The target was a DUF1492 domain-containing protein from Weissella. Its site was a mostly helical surface, mixing hydrophobic and charged side chains, with a loop at one edge.

Target sequence: MEEFDKETLNRAKKYLADDYQRMQQKAALYKVLPAAVSFDGDGIRSGSIDNKMDERFADYVASKTFVEAIDLVFEAMTNDARRHKDILIDVYQKHLQDWQVMERVDQSKSSYYRNKKSALVEFMDLYRPIKTFED

Starting minibinder, 78 residues: SEAEAELLQLAVKARGIASIAREAKAGKIKLTPSQKQKLLRRVESLMEKQKEVFERSGLTSPELQALFKEINEILRNL

This is the structural model for those sequences.
């Protein structure tokens, strides 16, 4: 029986349930926020406005990079009978509830939760070398 | 290996820039000339880092090279 480290599971959940969602939201918000680049005809920009625009763009680039890191890990995950890839995509990308995912992957409750935990461990093993943020 | 990990980190960063370039090409965002230039400089920096990894290890990434080509084509035609 493979031993699952509690700290590893908690880190994976933080990245997938919290950070992944937050970075997707930040990227979407950038596209709808007023850019503050619409100066009236004089063309004079405040230094405070320029700094805020640069910070927002840097946040946008970082958000896109993080989302791509997570998506790259999903692309690389094992997709055998345990259904690791399908489970994590359904839960964290599609936001389905566990009972919905159990039906979609055709697994008993006990098998599903065991496979979800092993999926989170595999996620961390693949993510660690490409991590773009410090904890 | 360390070189493989470096190429993966470069690929993640290049994919992030490519995603932004594709959205700009699609009209979903607008890039100022300064923002476009910042992205191009970051791509150049990533290309230099890939060259350093190759010189040290002999490893290359065709995917990364294709990403660099796509990003440059998009940003230079915006």
């Amino acid at each position: 029986m493979e031993e699952f480290d509690k700290e590893t599971l908690n880190r994976a959940k933080k990245y997938l349930a919290d950070d992944y969602q937050r970075m997707q939201q930040k990227a979407a918000l950038y596209k709808v926020l007023p850019a503050a680049v619409s100066f009236d005809g004089d063309g004079i920009r405040s230094g405070s406005i320029d700094n805020k625009m640069d910070e927002r763009f840097a946040d946008y680039v970082a958000s896109k990079t993080f989302v791509e890191a997570i998506d790259l890990v999903f692309e690389a995950m094992t997709n055998d009978a345990r259904r690791h890839k399908d489970i994590l995509i359904d839960v964290y990308q599609k936001h389905l509830q566990d009972w919905q995912v159990m039906e979609r992957v055709d697994q008993s409750k006990s098998s599903y939760y065991r496979n979800k935990k092993s999926a989170l461990v595999e996620f961390m093993d693949l993510y660690r070398p490409i991590k773009t943020f410090e904890d | 290996s360390e070189a493989e990990a470096e190429l993966l980190q470069l690929a993640v960063k290049a994919r992030g820039i490519a995603s932004i370039a594709r959205e700009a090409k699609a009209g979903k965002i607008k890039l100022t000339p300064s923002q476009k230039q910042k992205l191009l400089r970051r791509v150049e920096s990533l290309m230099e880092k890939q060259k350093e990894v190759f010189e040290r290890s002999g490893l290359t990434s065709p995917e990364l090279q294709a990403l660099f080509k796509e990003i440059n084509e998009i940003l230079r035609n915006l």

The binder's first helix ran from target P129 and I130 past target E68 to target Y60 and K64. Its loop and second helix covered target F57. All structures and binding changes here were computed, not measured. Edited residues belong to the binder, and each variant was compared with the parent sequence, the best design up to that point.

The first variant combined A5->E, R15->M and E23->L. A5 had grazed target P129, R15 had formed salt bridges with target E68 and E75, and E23 had paired with target K31 and K64 while hydrogen-bonding to target Y60. Following these edits, the binder was predicted to bind far more weakly. No reliable pose emerged. Removing two charged anchors at once was a likely cause.

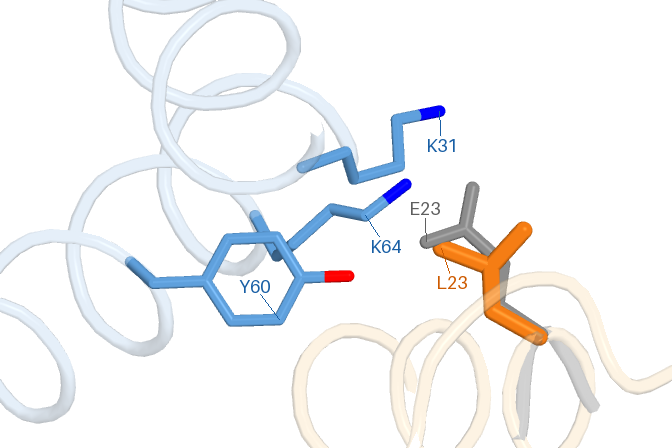
E23->L is overlaid on the parent pose, with the old side chain gray, the new one orange, and target K31, Y60 and K64 blue. These views use one predicted model apiece and draw its polar contacts as dashes; a bond that most other predictions lack is treated as absent in the text.

Next came G16->A, I20->L and Q35->M. G16 had skimmed target K64, T65 and E68, I20 had rested against target Y60, V61 and K64, and Q35 against target F57. Together, the edits were a large setback for predicted binding. A16 met target K64 and T65, while L20 and M35 kept the same partners, so the contacts did not explain the loss.

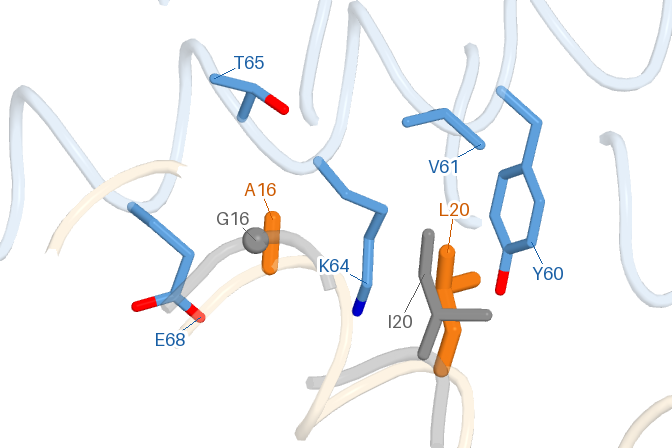
I20->L and G16->A are shown with target Y60, V61, K64, T65 and E68.

Q9->L, L31->R and R42->N followed. Q9 had hydrogen-bonded to the backbone of target P129 and touched target I130, L31 had covered target F57, and R42 had just reached target V61. Their modelled effect was to reduce binding sharply. The binder could not be placed with confidence, perhaps because leucine's side chain cannot hydrogen-bond and arginine brought charge to a hydrophobic contact.

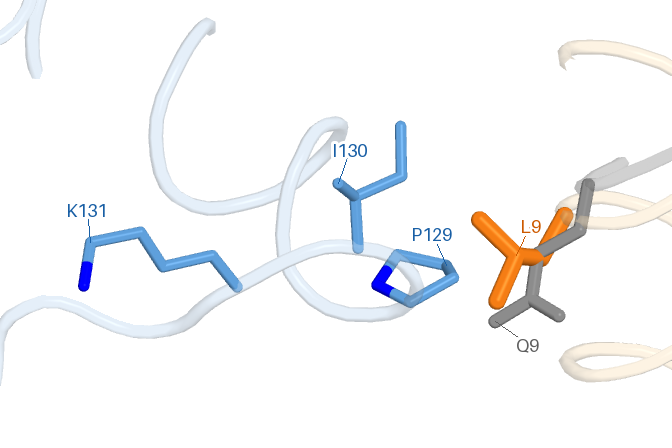
Q9->L is shown with target P129, I130 and K131.

E23->A, I29->V and L39->Y changed the glutamate between target K31, Y60 and K64, the isoleucine against target K31 and Y60, and a leucine on target F57. The model said they greatly weakened the interface. It gave no dependable pose. Lost charge pairing, thinner loop packing or tyrosine's bulk could each have contributed.

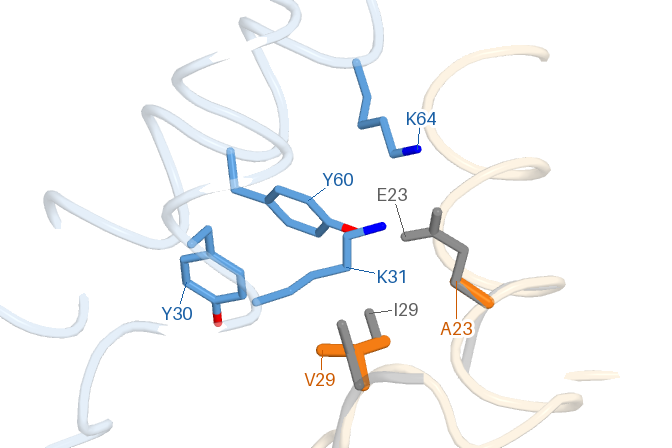
I29->V and E23->A are overlaid on the parent pose beside target Y30, K31, Y60 and K64.

Another variant carried L8->S, V12->G and A14->G. L8 had contacted target I130, V12 had sat against target T65, A69 and I130, and A14 had no steady partner. The predicted outcome was a large loss of binding. The pose was uncertain. Two hydrophobic side chains were gone, and the flexible glycines may also have destabilized the first helix.

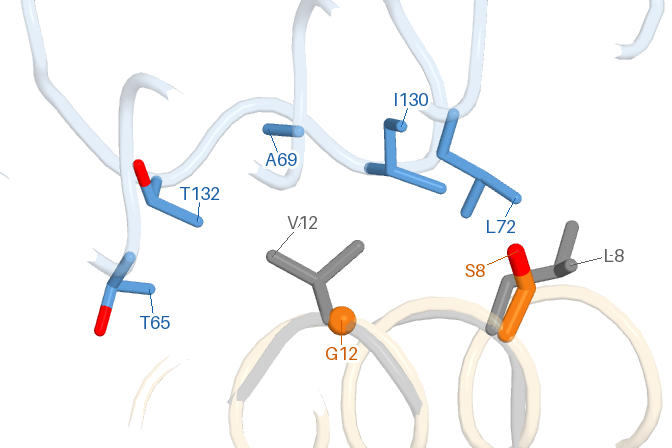
V12->G and L8->S are overlaid on the parent pose near target T65, A69, L72 and I130.

R15->Y, G16->S and K28->W replaced the arginine paired with target E68 and E75, the glycine near target T65, and a loop lysine without steady contacts. According to the structural model, they decreased binding. Y15 met target L72, S16 hydrogen-bonded to target T65, and W28 found no partner. These gains apparently did not repay the lost salt bridges and reduced packing by binder V12 and I29.

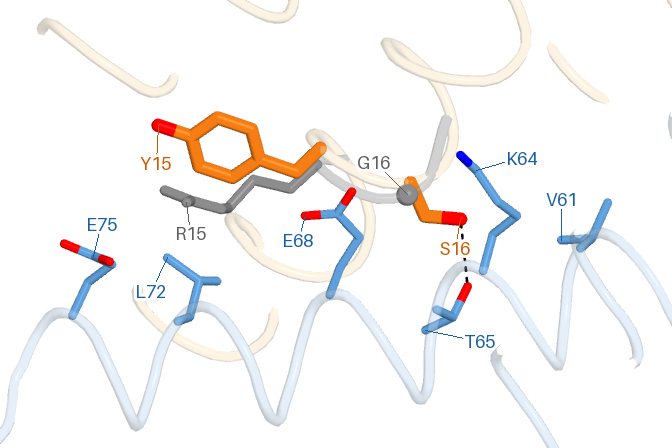
G16->S and R15->Y are shown with target T65, E68, L72 and E75.

Q9->R and P33->E altered the glutamine on target P129 and I130 and a second-helix proline with no steady target contact. Following these edits, the binder was predicted to bind more strongly, and this became the parent sequence. R9 kept both interactions, E33 made none, and binder V12 lost target I130, so the contacts left the gain unexplained. Either arginine's reach or a changed helix start might have helped.

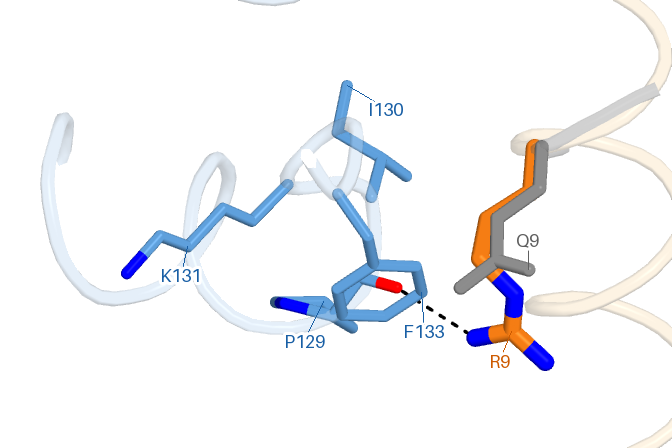
Q9->R is shown with target P129, I130, K131 and F133.

L8->W, E23->D and Q35->W enlarged the residues on target I130 and F57 and shortened the one bridging target K31 and K64. Introduced together, they were a major setback for computed binding. W8 shifted to target L72 and A76, and W35 spread over target D54, F57, A58 and V61. However, binder D23 and I29 lost target K31, and binder R9 lost its hydrogen bond. The added packing seemingly could not replace those interactions.

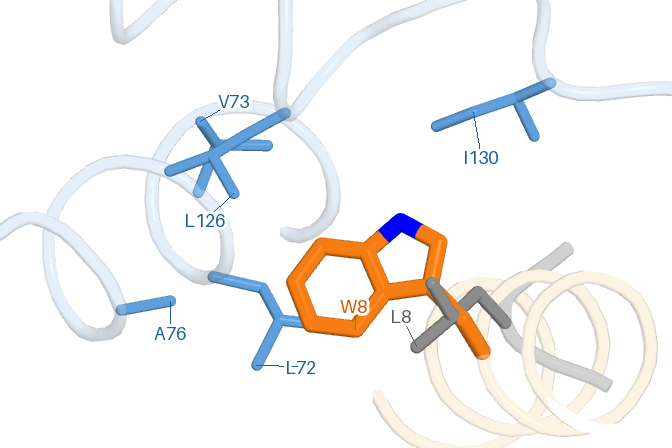
L8->W is shown with target L72, V73, A76, L126 and I130.

The next edits were L8->T, R9->K and K13->R. L8 and R9 had shared target I130, R9 had bonded to target P129, and K13 had brushed target T65. Relative to the parent sequence, the variant reduced predicted binding. The same packing partners remained, but K9 lacked the backbone hydrogen bond. That loss, or threonine's smaller hydrophobic surface, may have been responsible.

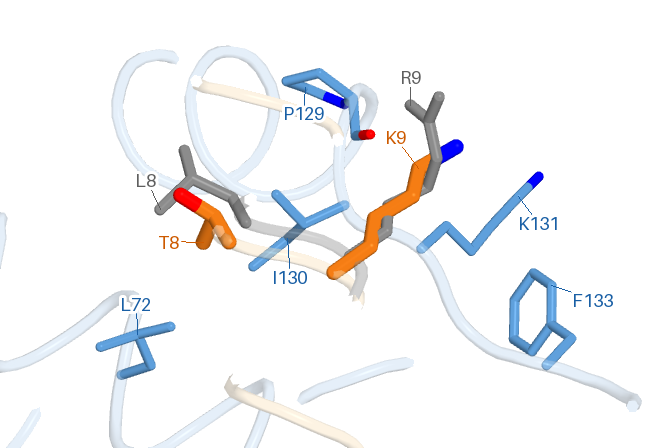
R9->K and L8->T are shown with target L72, P129 and I130.

G16->T and L31->V changed the glycine facing target K64, T65 and E68 and the loop leucine on target F57. The model said they left the interface about as strong, and the parent sequence was retained. T16 settled against target K64 and T65, and binder V12 reached target E68. V31 lost target F57, and binder R15 lost its bridge to target E68. Gains and losses may have cancelled.

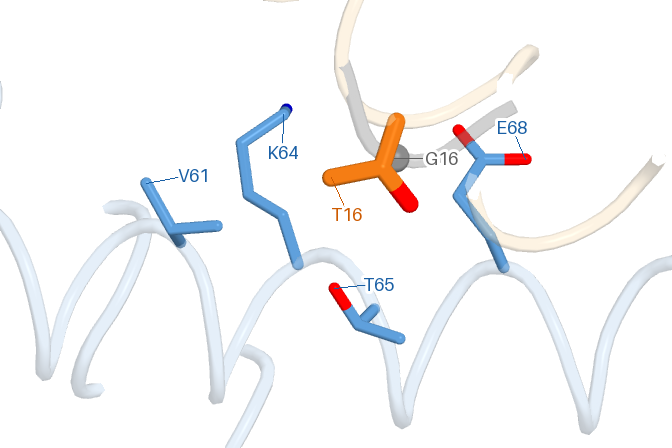
G16->T is shown with target V61, K64, T65 and E68.

A5->E and L31->M replaced the alanine grazing target P129 and the same leucine on target F57. The computed outcome was a loss of binding. E5 leaned on target P129, M31 had no steady contact, and binder V12 traded target T65 for I130. Losing the loop's hold on target F57 may have mattered more here, with no new packing at binder position 16 to offset it.

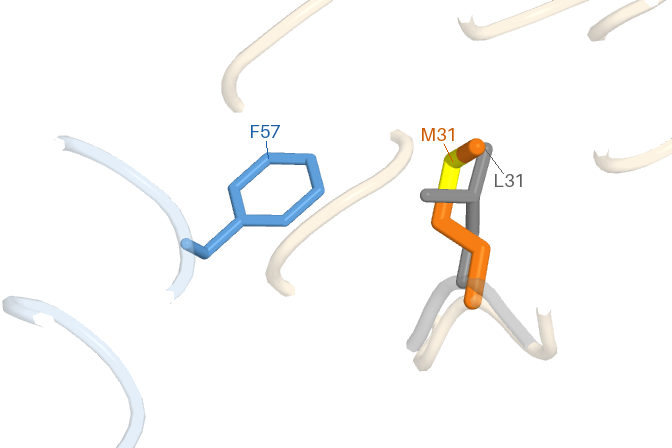
L31->M is shown with target F57.

G16->H and S19->F put rings in place of the glycine near target T65 and the serine hydrogen-bonded to target K64. According to the structural model, they decreased binding severely. No trustworthy pose was found. Crowding was plausible, since the binder had still docked with the smaller alanine, serine or threonine at position 16. Phenylalanine also lacked serine's hydroxyl.

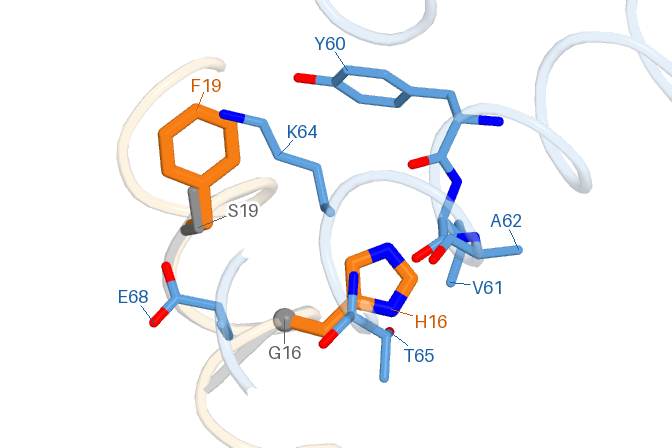
G16->H and S19->F are overlaid on the parent pose beside target Y60, V61, K64, T65 and E68.

A11->L, K28->E and S34->K came next. A11 and S34 had no steady partners, and K28 had lightly touched target K31. Following these edits, the binder was expected to bind more strongly, and all three entered the parent sequence. L11 met target L72, E28 formed a salt bridge with target K31, and K34 formed one with target D54, although binder R15 lost its bridge to target E68. Extra hydrophobic cover and complementary charges probably helped, but no edit was isolated.

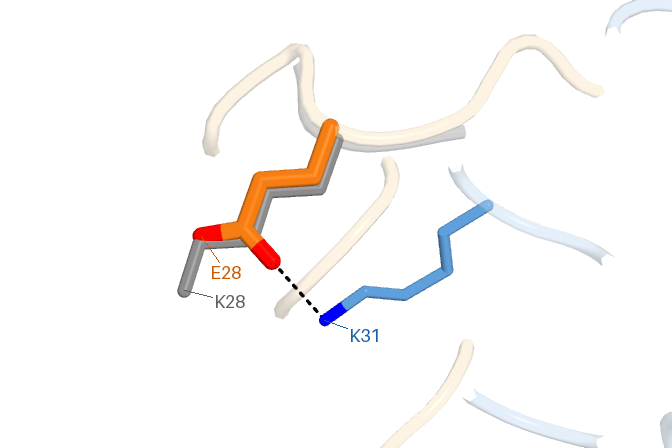
K28->E is shown with target K31.

R9->V, I20->W and Q35->D changed the arginine bonded to target P129, the isoleucine among target Y60, V61 and K64, and the glutamine on target F57. In this binder, they were a large setback for modelled binding. The pose was unresolved. Valine could not supply a side-chain hydrogen bond, tryptophan may have been too large, and aspartate may have repelled target D54.

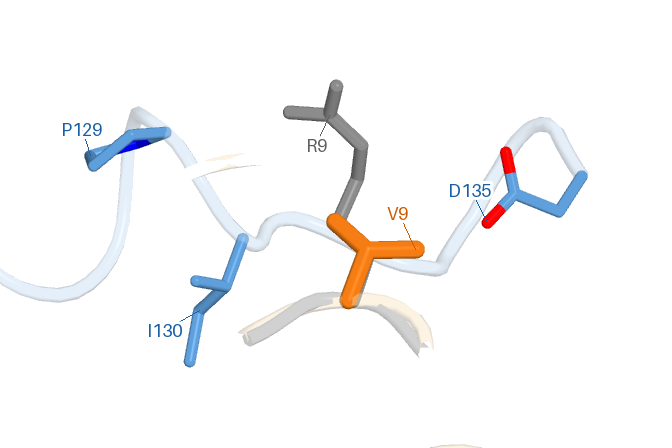
R9->V is overlaid on the parent pose near target P129, I130 and D135.

R9->Q and E28->K restored two starting residues, where R9 had held target P129 and I130 and E28 had paired with target K31. Their predicted effect was to reduce binding. Q9 kept the backbone hydrogen bond without the packing, and K28 only grazed target K31. This suggested that at least one of R9 and E28 was useful, without separating them.

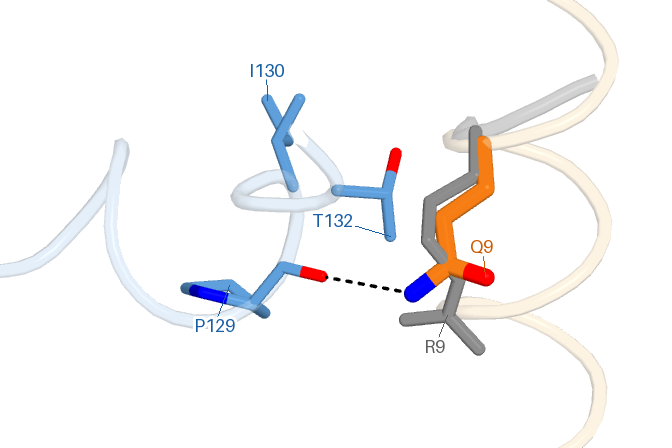
R9->Q is shown with target P129, I130 and T132.

V12->Y and E23->L replaced the valine nestled against target T65, E68 and A69 and the glutamate linking target K31, Y60 and K64. The model said they weakened the interface drastically. It could not settle on a pose. Tyrosine probably crowded the target helix, and leucine offered the lysines no opposite charge.

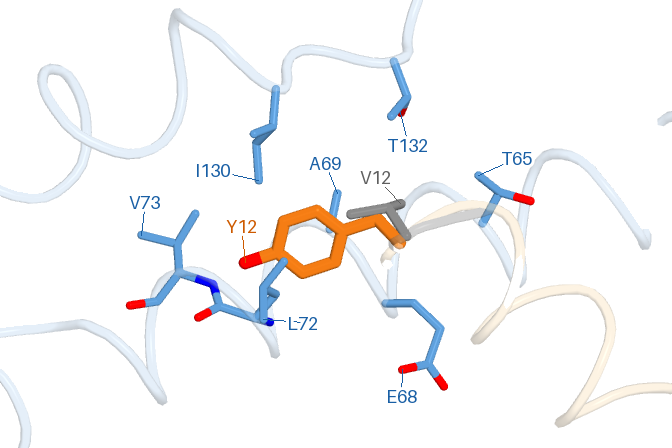
V12->Y is overlaid on the parent pose beside target T65, E68, A69 and I130.

E23->Y and L39->R changed that same glutamate and the second-helix leucine on target F57. The predicted outcome was a large loss of binding. No reliable contacts could be read. A missing negative charge and a new positive one beside a hydrophobic surface were both plausible causes.

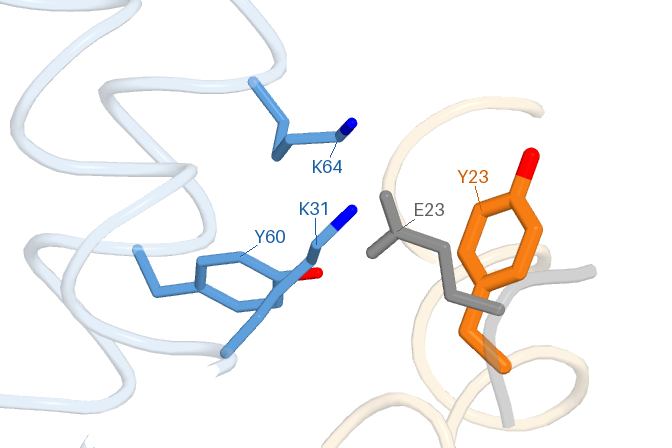
E23->Y is overlaid on the parent pose near target K31, Y60 and K64.

The best design carried Q9->R, A11->L, K28->E, P33->E and S34->K. It had a confidently modelled interface and was predicted to bind far better than the start.

Final sequence: SEAEAELLRLLVKARGIASIAREAKAGEIKLTEKQKQKLLRRVESLMEKQKEVFERSGLTSPELQALFKEINEILRNL

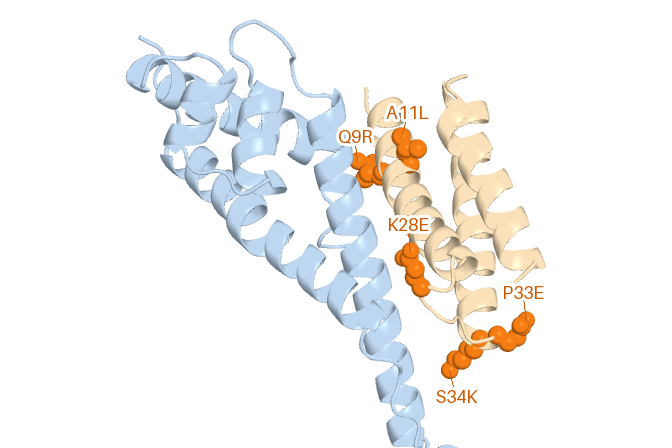
The final complex is shown with the target pale blue, the binder pale orange, and side chains that differ from the start as orange spheres.

The predictions favored a hydrophobic face on the binder's first helix: L8 on target I130, L11 on target L72, compact V12 against target T65, E68 and A69, and I20 among target Y60, V61 and K64. Binder I29 covered target K31 and Y60, while binder L31, Q35 and L39 surrounded target F57.

Around that face, they favored matched polar partners. Acidic binder E23 paired with target K31 and K64, and binder E28 with target K31. Basic binder R15 and K34 paired with target E75 and D54, respectively. Binder R9 hydrogen-bonded to the backbone of target P129, and binder S19 to target K64.

The predictions disfavored large rings at binder positions 12, 16, 19 and 20, added glycines in the first helix, and trading salt bridges for packing. Every variant that replaced binder E23 was predicted to bind far worse, even with aspartate. Because edits always came in groups, these preferences for individual positions remained inferences.